Engineer: The target is a putative pre-16S rRNA nuclease from a Planctomycetaceae bacterium, possibly just one domain of it. Its site combines strands, helices and loops, and our starting design is a helical minibinder of 84 residues.

Target sequence: MAGIPLEFSRREVHVNPGSTSGRIAGIDFGTVRIGIAVSDPRQTIASPYENYTRKDPAQDARRFQRLVSEEEIVQFVVGLPIHLDGNESAKSLEARDFGKWLEQQTGIPVDYHDERFTSVEAENQLLAVDMSRAKRKQRLDMLAAQLLLAAYLESRRDGRHPGSLDGDA

Starting design: QKKKKREKYQKKMEKIYEKLREVLKSAKNLKDRYKAFIDFLSKNFGDKMTKEILALAEKTGKKFKSEKEALLFYQFVISYALLN

Predicted starting complex, target first:
């Protein structure tokens, strides 16, 4: 049985796989903590949402089911920490397994996004910022999830905008 | 309480993001984009924060080679500014 609450209506969700309506949640997967970001309903911008400390699978399932219902999530995006040479890491395979579990528990489609450069970019940017160690630690997971989701949203938009101003000069 | 605070930040980020997109789209070349980005930061965050953001861009080697790179870097910077 799919775990989608009935008040989200089959008809509305049915029309819109890949829809520009409803929020997308970005997931920075980890074995201890999961960084969560959410988009606006028009899927334009990514915002930090929560650093979730994992518990047992039943409690985790309830948390993600609650996220879906409270924020009206229509899609998840899970980051894949692929090796820089393009090969799957053990962490990347675990992220894929988590995505499958997430879809099973929520009934919400899950997409994946290559983190090779956005993950490294996020860490470099956080290290370059002159903020306290405590603030940095508290914000890292959410910010990584936000950058992942932002990159995903931009990749969808960028593929639809021919002739970027940058032109790769 | 948490939801209310998050929605406040999300709305600020949306509004600022849309303004930045307009500014970046109007730029005719890389130099104009860089100048427009700096002017945008000064207007929205003041000179002190703008100096910090530019130092961060230099330290991380960001040249804003593409509109996508500039927007992604800006989303990080704006999140940093709004959360501090």
């Amino acid at each position: 049985m799919a775990g989608i609450p009935l008040e989200f209506s089959r008809r509305e969700v049915h029309v819109n796989p890949g829809s520009t309506s409803g929020r997308i949640a970005g997931i920075d997967f980890g074995t201890v903590r999961i960084g969560i970001a959410v988009s606006d309903p028009r899927q334009t911008i990514a915002s930090p949402y929560e650093n979730y400390t994992r518990k047992d699978p039943a409690q985790d399932a309830r948390r993600f089911q609650r996220l879906v219902s409270e924020e009206e999530i229509v899609q998840f995006v899970v980051g894949l920490p692929i090796h820089l040479d393009g090969n799957e890491s053990a962490k990347s395979l675990e992220a894929r397994d988590f995505g499958k579990w997430l879809e099973q528990q929520t009934g919400i489609p899950v997409d994946y996004h290559d983190e090779r450069f956005t993950s490294v970019e996020a860490e470099n940017q956080l290290l370059a910022v002159d903020m306290s160690r405590a603030k940095r630690k508290q914000r890292l997971d959410m910010l990584a999830a936000q950058l992942l989701l932002a990159a995903y949203l931009e990749s969808r938009r960028d593929g639809r905008h021919p002739g970027s101003l940058d032109g790769d000069a | 309480q948490k939801k209310k605070k998050r929605e406040k930040y999300q709305k600020k980020m949306e509004k600022i993001y849309e303004k930045l997109r307009e500014v970046l789209k109007s730029a005719k070349n890389l130099k104009d984009r860089y100048k427009a980005f700096i002017d945008f930061l000064s207007k929205n965050f003041g000179d002190k924060m703008t100096k910090e953001i530019l130092a961060l861009a230099e330290k991380t080697g960001k040249k804003f080679k593409s509109e996508k790179e500039a927007l992604l870097f800006y989303q990080f910077v704006i999140s940093y500014a709004l959360l501090n």

Analyst: Every structure and outcome we discuss comes from a structural model, so each is a plausible prediction that has not been checked by measurement. At the start, binder helix 1 lies against target R23, D40, I45 and Y49. Helix 3 meets target Q125, A128 and V129, while helix 4 reaches target R139, L143, Q146 and E154.

Engineer: In helix 4, binder Q75 rests against target I45, and binder F76 against target Q125 and L143. Where does a variant with Q75→F and F76→L stand relative to the start in predicted binding?

Analyst: Behind it, so the start stays. The variant has no reliable placement on the target, which leaves no contacts to explain the loss.

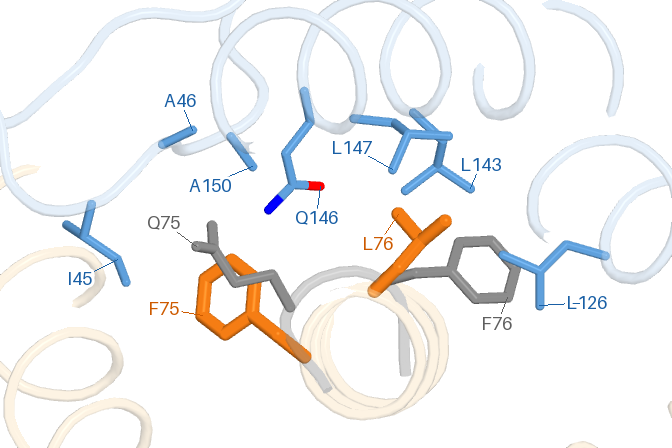
Binder Q75→F and F76→L, with old side chains in gray, new ones in orange, and target residues including I45, L143 and Q146 in blue. These views use one predicted model apiece and draw its polar contacts as dashes; only those that persist from model to model count as bonds in the text.

Engineer: Binder L30 in helix 2 has no stable target contact, and K59 in helix 3 touches target A128. Rate L30→K with K59→Y: helps, hurts, or neutral?

Analyst: It hurts predicted binding, and neither replacement is kept. The binder's position is again uncertain, so the cause is unclear.

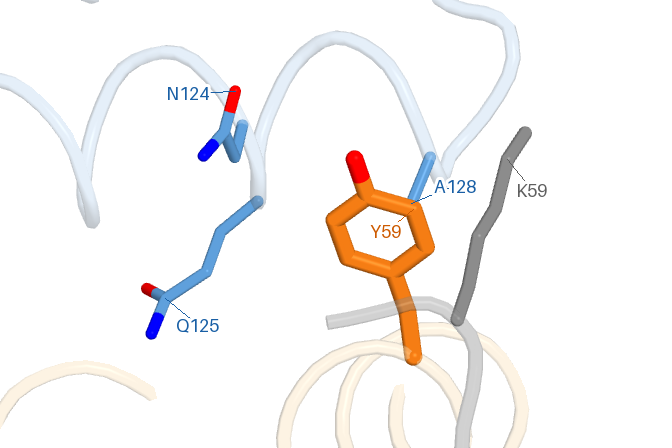
Binder K59→Y beside target N124, Q125 and A128.

Engineer: Binder R33 in helix 2 makes no lasting contact, while the terminal N84 hydrogen-bonds to target R139. With R33→D and N84→S, would binding suffer?

Analyst: No, it is predicted to hold about steady, and we keep the start. Binder S84 only grazes target R136 and R139. The binder shifts, losing contact with target A128 while its Y80 and L83 gain target L143, so the changes may offset each other.

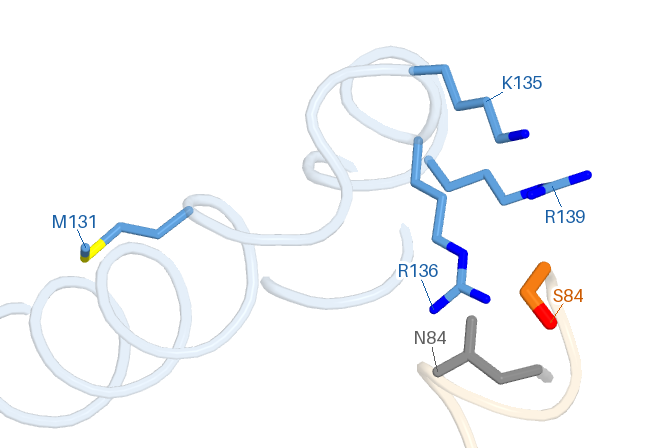
Binder N84→S near target M131, R136 and R139.

Engineer: In helix 1, binder L24 has no consistent partner and K25 just brushes target L165. Does the variant with L24→V and K25→W enhance binding?

Analyst: No, it reduces predicted binding and is set aside. No dependable arrangement of the complex emerges to show why.

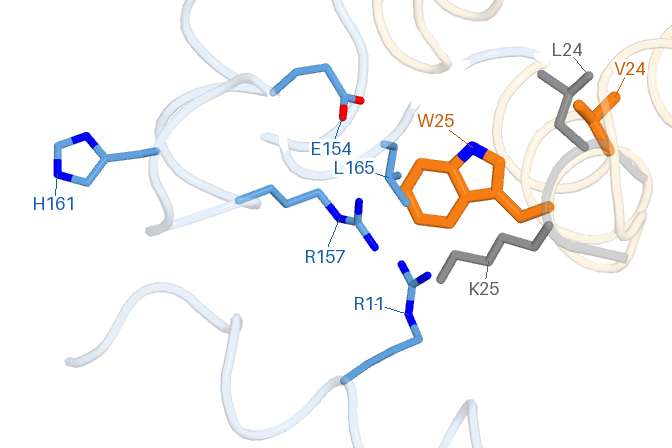
Binder L24→V and K25→W with target R157, H161 and L165.

Engineer: Binder R6 in helix 1 touches target Y49 and forms a salt bridge with target E71, but sits near the target's positive R23. Binder L71 in helix 4 skims target E154 and R157. Quick check on R6→M with L71→N: gain, loss, or wash?

Analyst: A large predicted gain, making this the best design so far. Binder M6 keeps the contact with target Y49, and binder N71 lies against target L165 and hydrogen-bonds to D166. The binder shifts, bringing its L20 and L24 onto target L165 too. Methionine probably relieves charge repulsion, while asparagine may help secure the target's C-terminal tail. They arrive together, so neither gets sole credit.

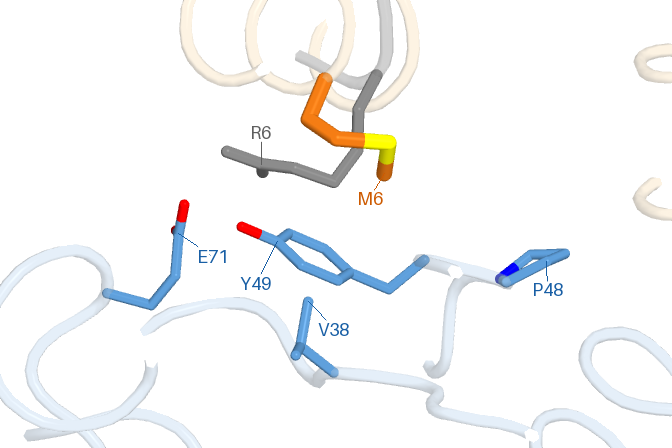
Binder R6→M among target V38, P48, Y49 and E71.

Engineer: In that design, binder R21 in helix 1 hydrogen-bonds to the backbone of target S164 and touches L165 and A169. Binder Q75 hydrogen-bonds to target S164 and touches L165. Where do R21→Q and Q75→D leave predicted binding?

Analyst: Far behind the best design so far, which stays. Binder Q21 meets target P162, and binder D75 hydrogen-bonds to target H161, but binder L20, L24 and N71 all lose target L165. Disrupted packing around that leucine is the likely cost.

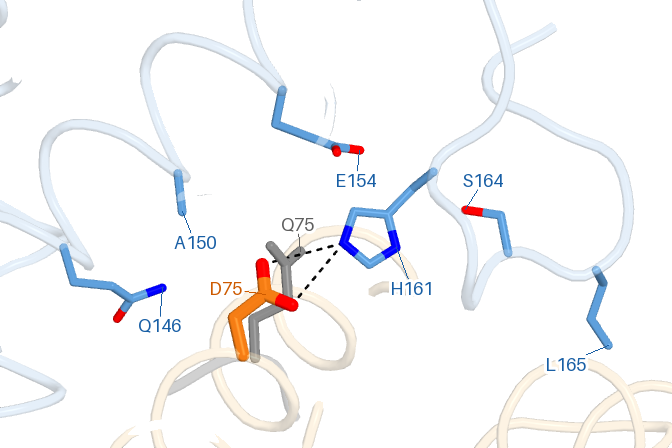
Binder Q75→D with target E154, H161, S164 and L165.

Engineer: Binder L56 in helix 3 contacts target Q125, L126 and V129, and binder N71 has its contact with target L165 and hydrogen bond to D166. Does L56→M with N71→A help, hurt, or do neither?

Analyst: It hurts predicted binding, so both are dropped. Binder M56 touches target Q125, A128 and V129. Binder A71 still meets target L165 and D166, but a methyl side chain cannot hydrogen-bond, which may account for part of the loss.

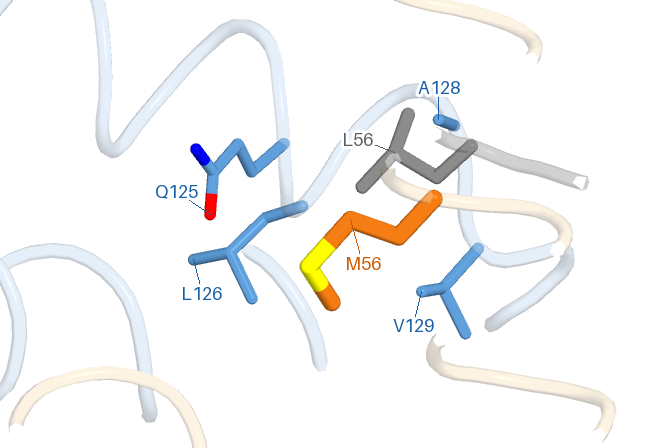
Binder L56→M beside target Q125, L126, A128 and V129.

Engineer: Binder R21 holds target S164, L165 and A169, while binder K62, in a loop, grazes target A122. If R21→S and K62→N were made, would binding suffer?

Analyst: Yes, it is expected to suffer, and neither is kept. Binder S21 touches target L165 and hydrogen-bonds to the backbone of D166, while binder N62 has no stable partner. Binder L24 loses target L165. Serine may be too short to hold the tail as arginine does.

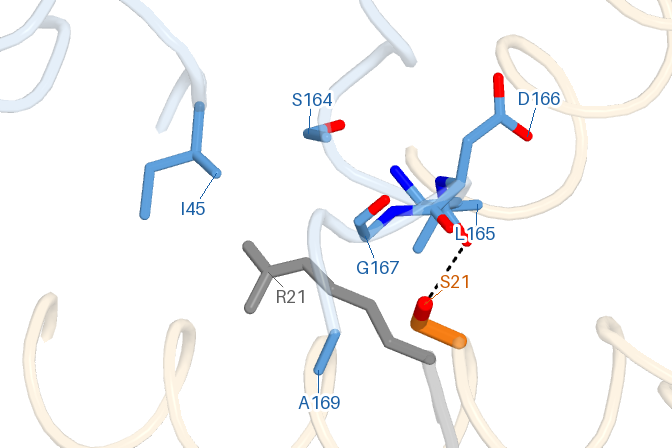
Binder R21→S near target S164, L165, D166 and A169.

Engineer: Binder K2 in helix 1 forms a salt bridge with target E50, close to the target's like-charged R63. Binder R21 has those same tail contacts. Does K2→S with R21→Y enhance binding?

Analyst: No, it sharply reduces predicted binding, so the best design so far stands. Binder S2 makes no lasting contact, and Y21 only brushes target D166. The binder moves, and its L20 and L24 leave target L165. Losing both the salt bridge and the hold on the tail plausibly explains the drop.

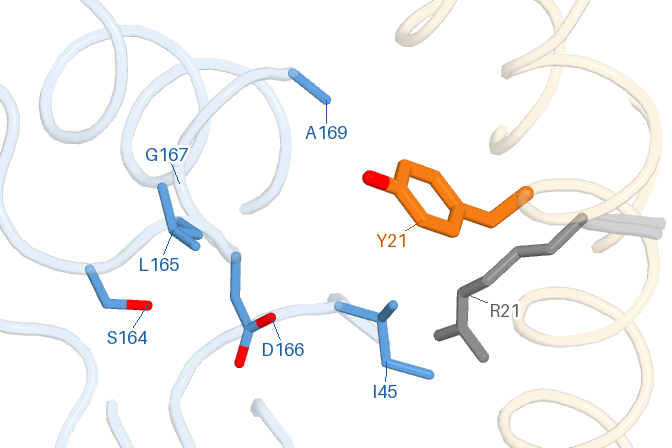
Binder R21→Y with target I45, S164, L165 and D166.

Engineer: Binder Y17 in helix 1 lies against target I45, S164 and L165, and binder Q75 engages the last two as well. Y17→G with Q75→H: gain, loss, or wash?

Analyst: A large predicted loss, and neither carries forward. The binder cannot be placed with confidence. Glycine removes the aromatic ring and tends to destabilize helices, but that is an inference from chemistry alone.

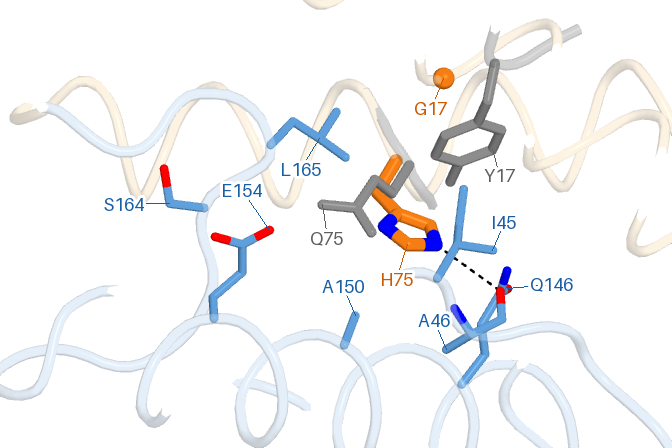
Binder Y17→G and Q75→H among target I45, Q146, S164 and L165.

Engineer: In helix 4, binder F76 sits against target L126, L143 and L147. Binder L83 touches target P48, R139, M142 and L143, and its backbone hydrogen-bonds to that arginine. Where does F76→K with L83→M stand?

Analyst: Behind the best design so far in predicted binding, so it is dropped. Binder M83 keeps leucine's contacts, but K76 retains only target L147. A charged side chain probably suits this patch of leucines poorly, though its effect is not isolated.

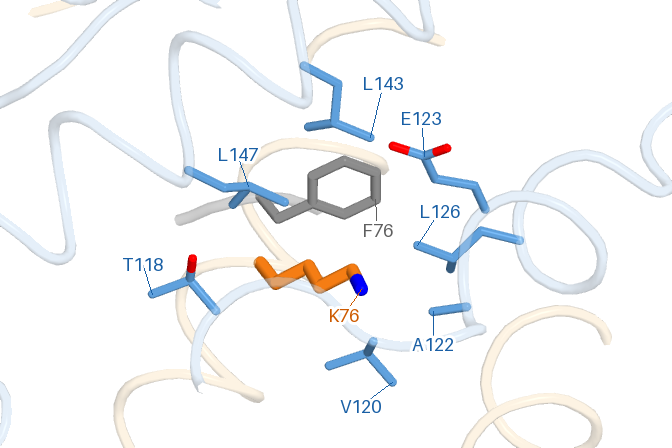
Binder F76→K facing target L126, L143 and L147.

Engineer: Binder L56 touches target Q125, L126 and V129, and binder S79 in helix 4 touches target P48 and Q146. Rate L56→V with S79→N: helps, hurts, or neutral?

Analyst: It helps predicted binding, and this becomes the best design so far. Binder V56 meets target L127, binder N79 keeps target P48 and Q146, and binder K3 gains contact and a backbone hydrogen bond with target E71. Valine may fit its hydrophobic neighbor better, and asparagine may fill more space than serine, but their shares cannot be separated.

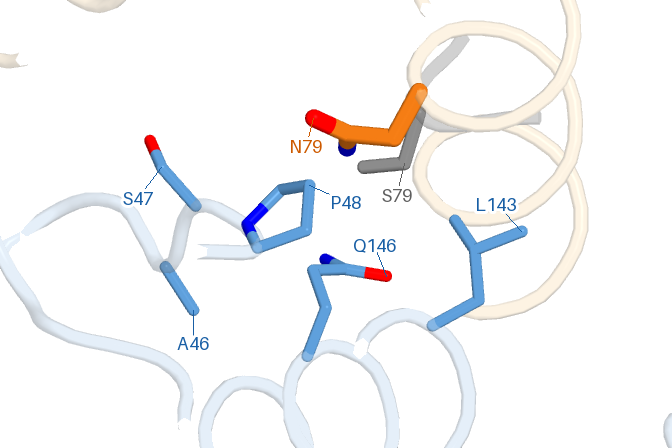
Binder S79→N beside target S47, P48 and Q146.

Engineer: Binder Q10 in helix 1 now hydrogen-bonds to target R23, S47 and the backbones of V38 and S39. Binder R21 bonds to the backbone of target S164 and touches L165 and D166. Would binding suffer with Q10→F and R21→Y?

Analyst: Yes, modelled binding suffers, and both are discarded. Binder F10 lies against target V38, S39, D40, I45 and S47, and binder Y21 against target R160, L165 and D166. Both positions lose their hydrogen bonds, and aromatic bulk apparently does not compensate.

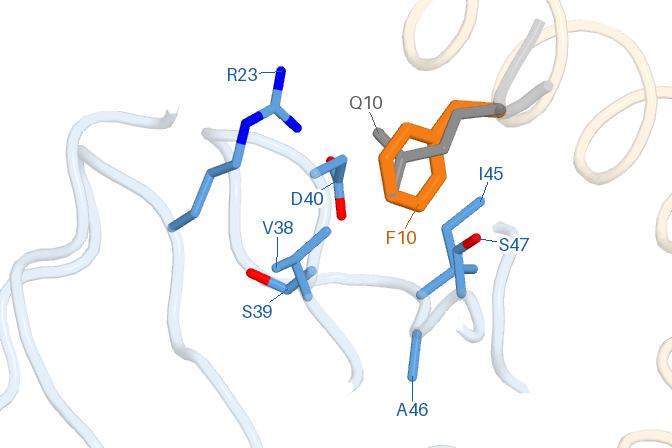
Binder Q10→F among target R23, V38, S39 and S47.

Engineer: Binder Y17 still spans target I45, S164 and L165, while binder T60 in helix 3 has no stable contact. Does Y17→G with T60→I enhance binding?

Analyst: No, it greatly reduces predicted binding and is not kept. Binder I60 reaches target L126, but binder G17 has no lasting partner and the binder shifts. Both variants with G17 fare much worse, suggesting that the tyrosine ring matters.

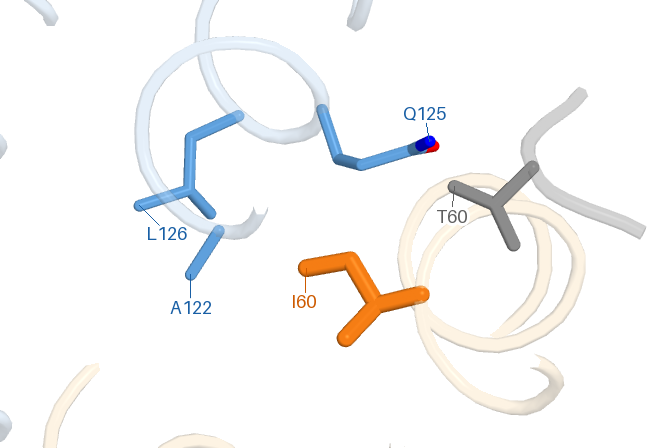
Binder T60→I near target A122, Q125 and L126, with the old binder superimposed on the new pose.

Engineer: In helix 4, binder Q75 touches target L165, and binder Y80 touches target M131 and L143. Quick check on Q75→H with Y80→F: gain, loss, or wash?

Analyst: A large computed loss, so nothing changes. Binder H75 still meets target L165, and binder F80 meets target V129 and L143. Binder Y17 and R21 no longer rest against target S164, hinting at a rearranged tail, though the contacts hardly explain so large a drop.

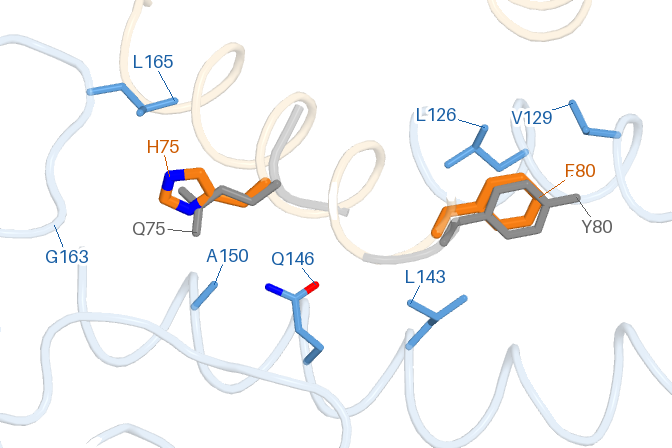
Binder Q75→H and Y80→F with target V129, L143 and L165.

Engineer: Binder E14 in helix 1 sits near target D40, also negative, and binder K68 in helix 4 touches target E154. Where does E14→Q with K68→S stand?

Analyst: About level in predicted binding with the best design so far, which we keep. Binder Q14 sheds the charge and touches target I45, while binder S68 only skims target E154. Reduced repulsion may balance reduced contact, or neither may matter much.

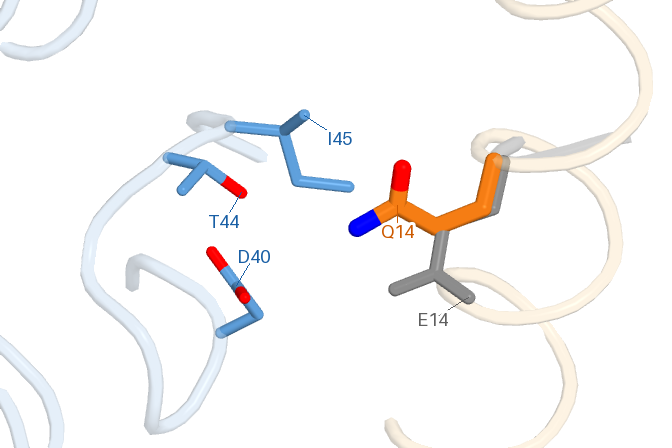
Binder E14→Q beside target D40, T44 and I45.

Engineer: Binder R21 engages target S164, L165 and D166, and binder T60 lacks a regular partner. Does R21→Y with T60→I help, hurt, or do neither?

Analyst: It hurts predicted binding, and neither is retained. Binder Y21 touches only target L165, and binder I60 grazes target A122. The lost hydrogen bond to the backbone of target S164 is a likely cause, consistent with every replacement of binder R21.

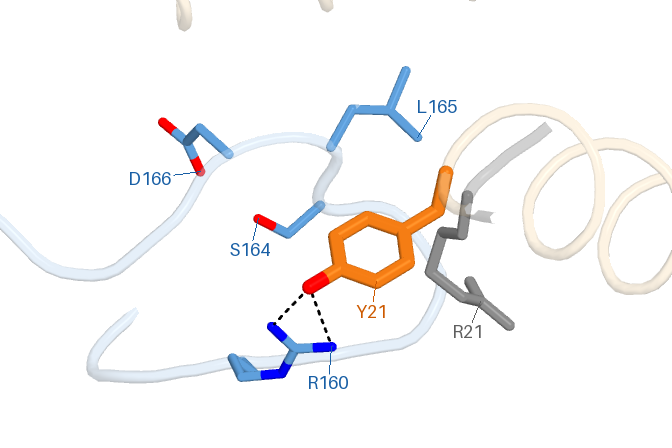
Binder R21→Y near target R160, S164, L165 and D166.

Engineer: Binder F73 in helix 4 has no stable target contact, while L83 nestles among target P48, R139, M142 and L143. Would binding suffer with F73→K and L83→Y?

Analyst: Yes, it is predicted to suffer badly, so both are dropped. Binder K73 gains a salt bridge with target E121, but binder Y83 loses target R139 and L143. Tyrosine may be too bulky there, and removing F73 might disturb the binder's own core.

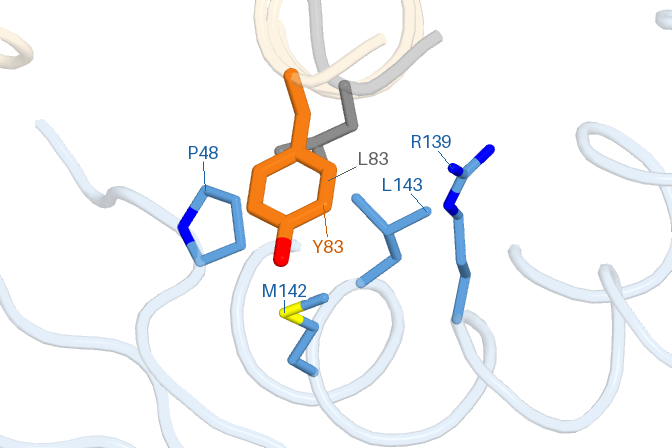
Binder L83→Y among target P48, R139, M142 and L143.

Engineer: Which design is best overall?

Analyst: The one carrying R6→M, L56→V, L71→N and S79→N. It is predicted to bind far better than the start, with a confidently modelled interface.

Final design: QKKKKMEKYQKKMEKIYEKLREVLKSAKNLKDRYKAFIDFLSKNFGDKMTKEILAVAEKTGKKFKSEKEANLFYQFVINYALLN

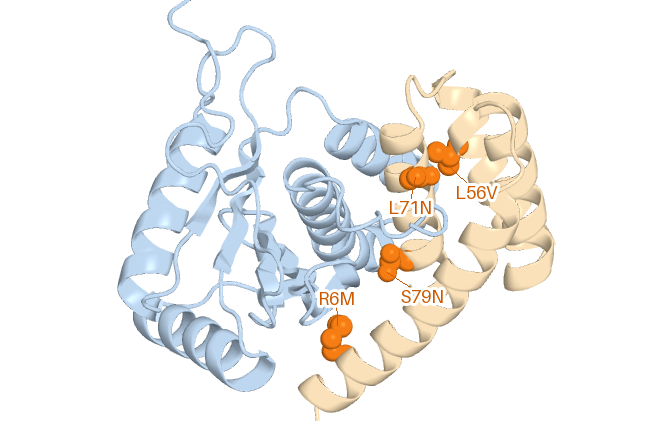
The whole final complex, with the target in pale blue, the binder in pale orange, and side chains that differ from the start as orange spheres.

Engineer: What does this target want from a binder?

Analyst: The predictions favor an interface carried by helices 1 and 4, although replacements come in pairs, so lessons about single positions are inferences. Along the target's strands, they favor an uncharged, hydrophobic methionine at binder position 6 and a hydrogen-bonding glutamine at 10. They also favor enclosing target L165 with binder Y17, L20, R21, L24, N71, Y74 and Q75. That means an aromatic ring at 17, an arginine at 21 that reaches the tail's backbone, and neutral amides at 71 and 75.

Against the target's helices, they favor hydrophobic side chains at binder V56, F76, Y80 and L83, covering target L127, M131, M142, L143 and L147, with binder N79 beside target P48 and Q146. Binder positions 14, 33, 68 and 84 appear more tolerant. The predictions argue against glycine at 17, lysine at 76, aromatic rings at 10, 21 or 83, and replacements that loosen the hold on the target's tail.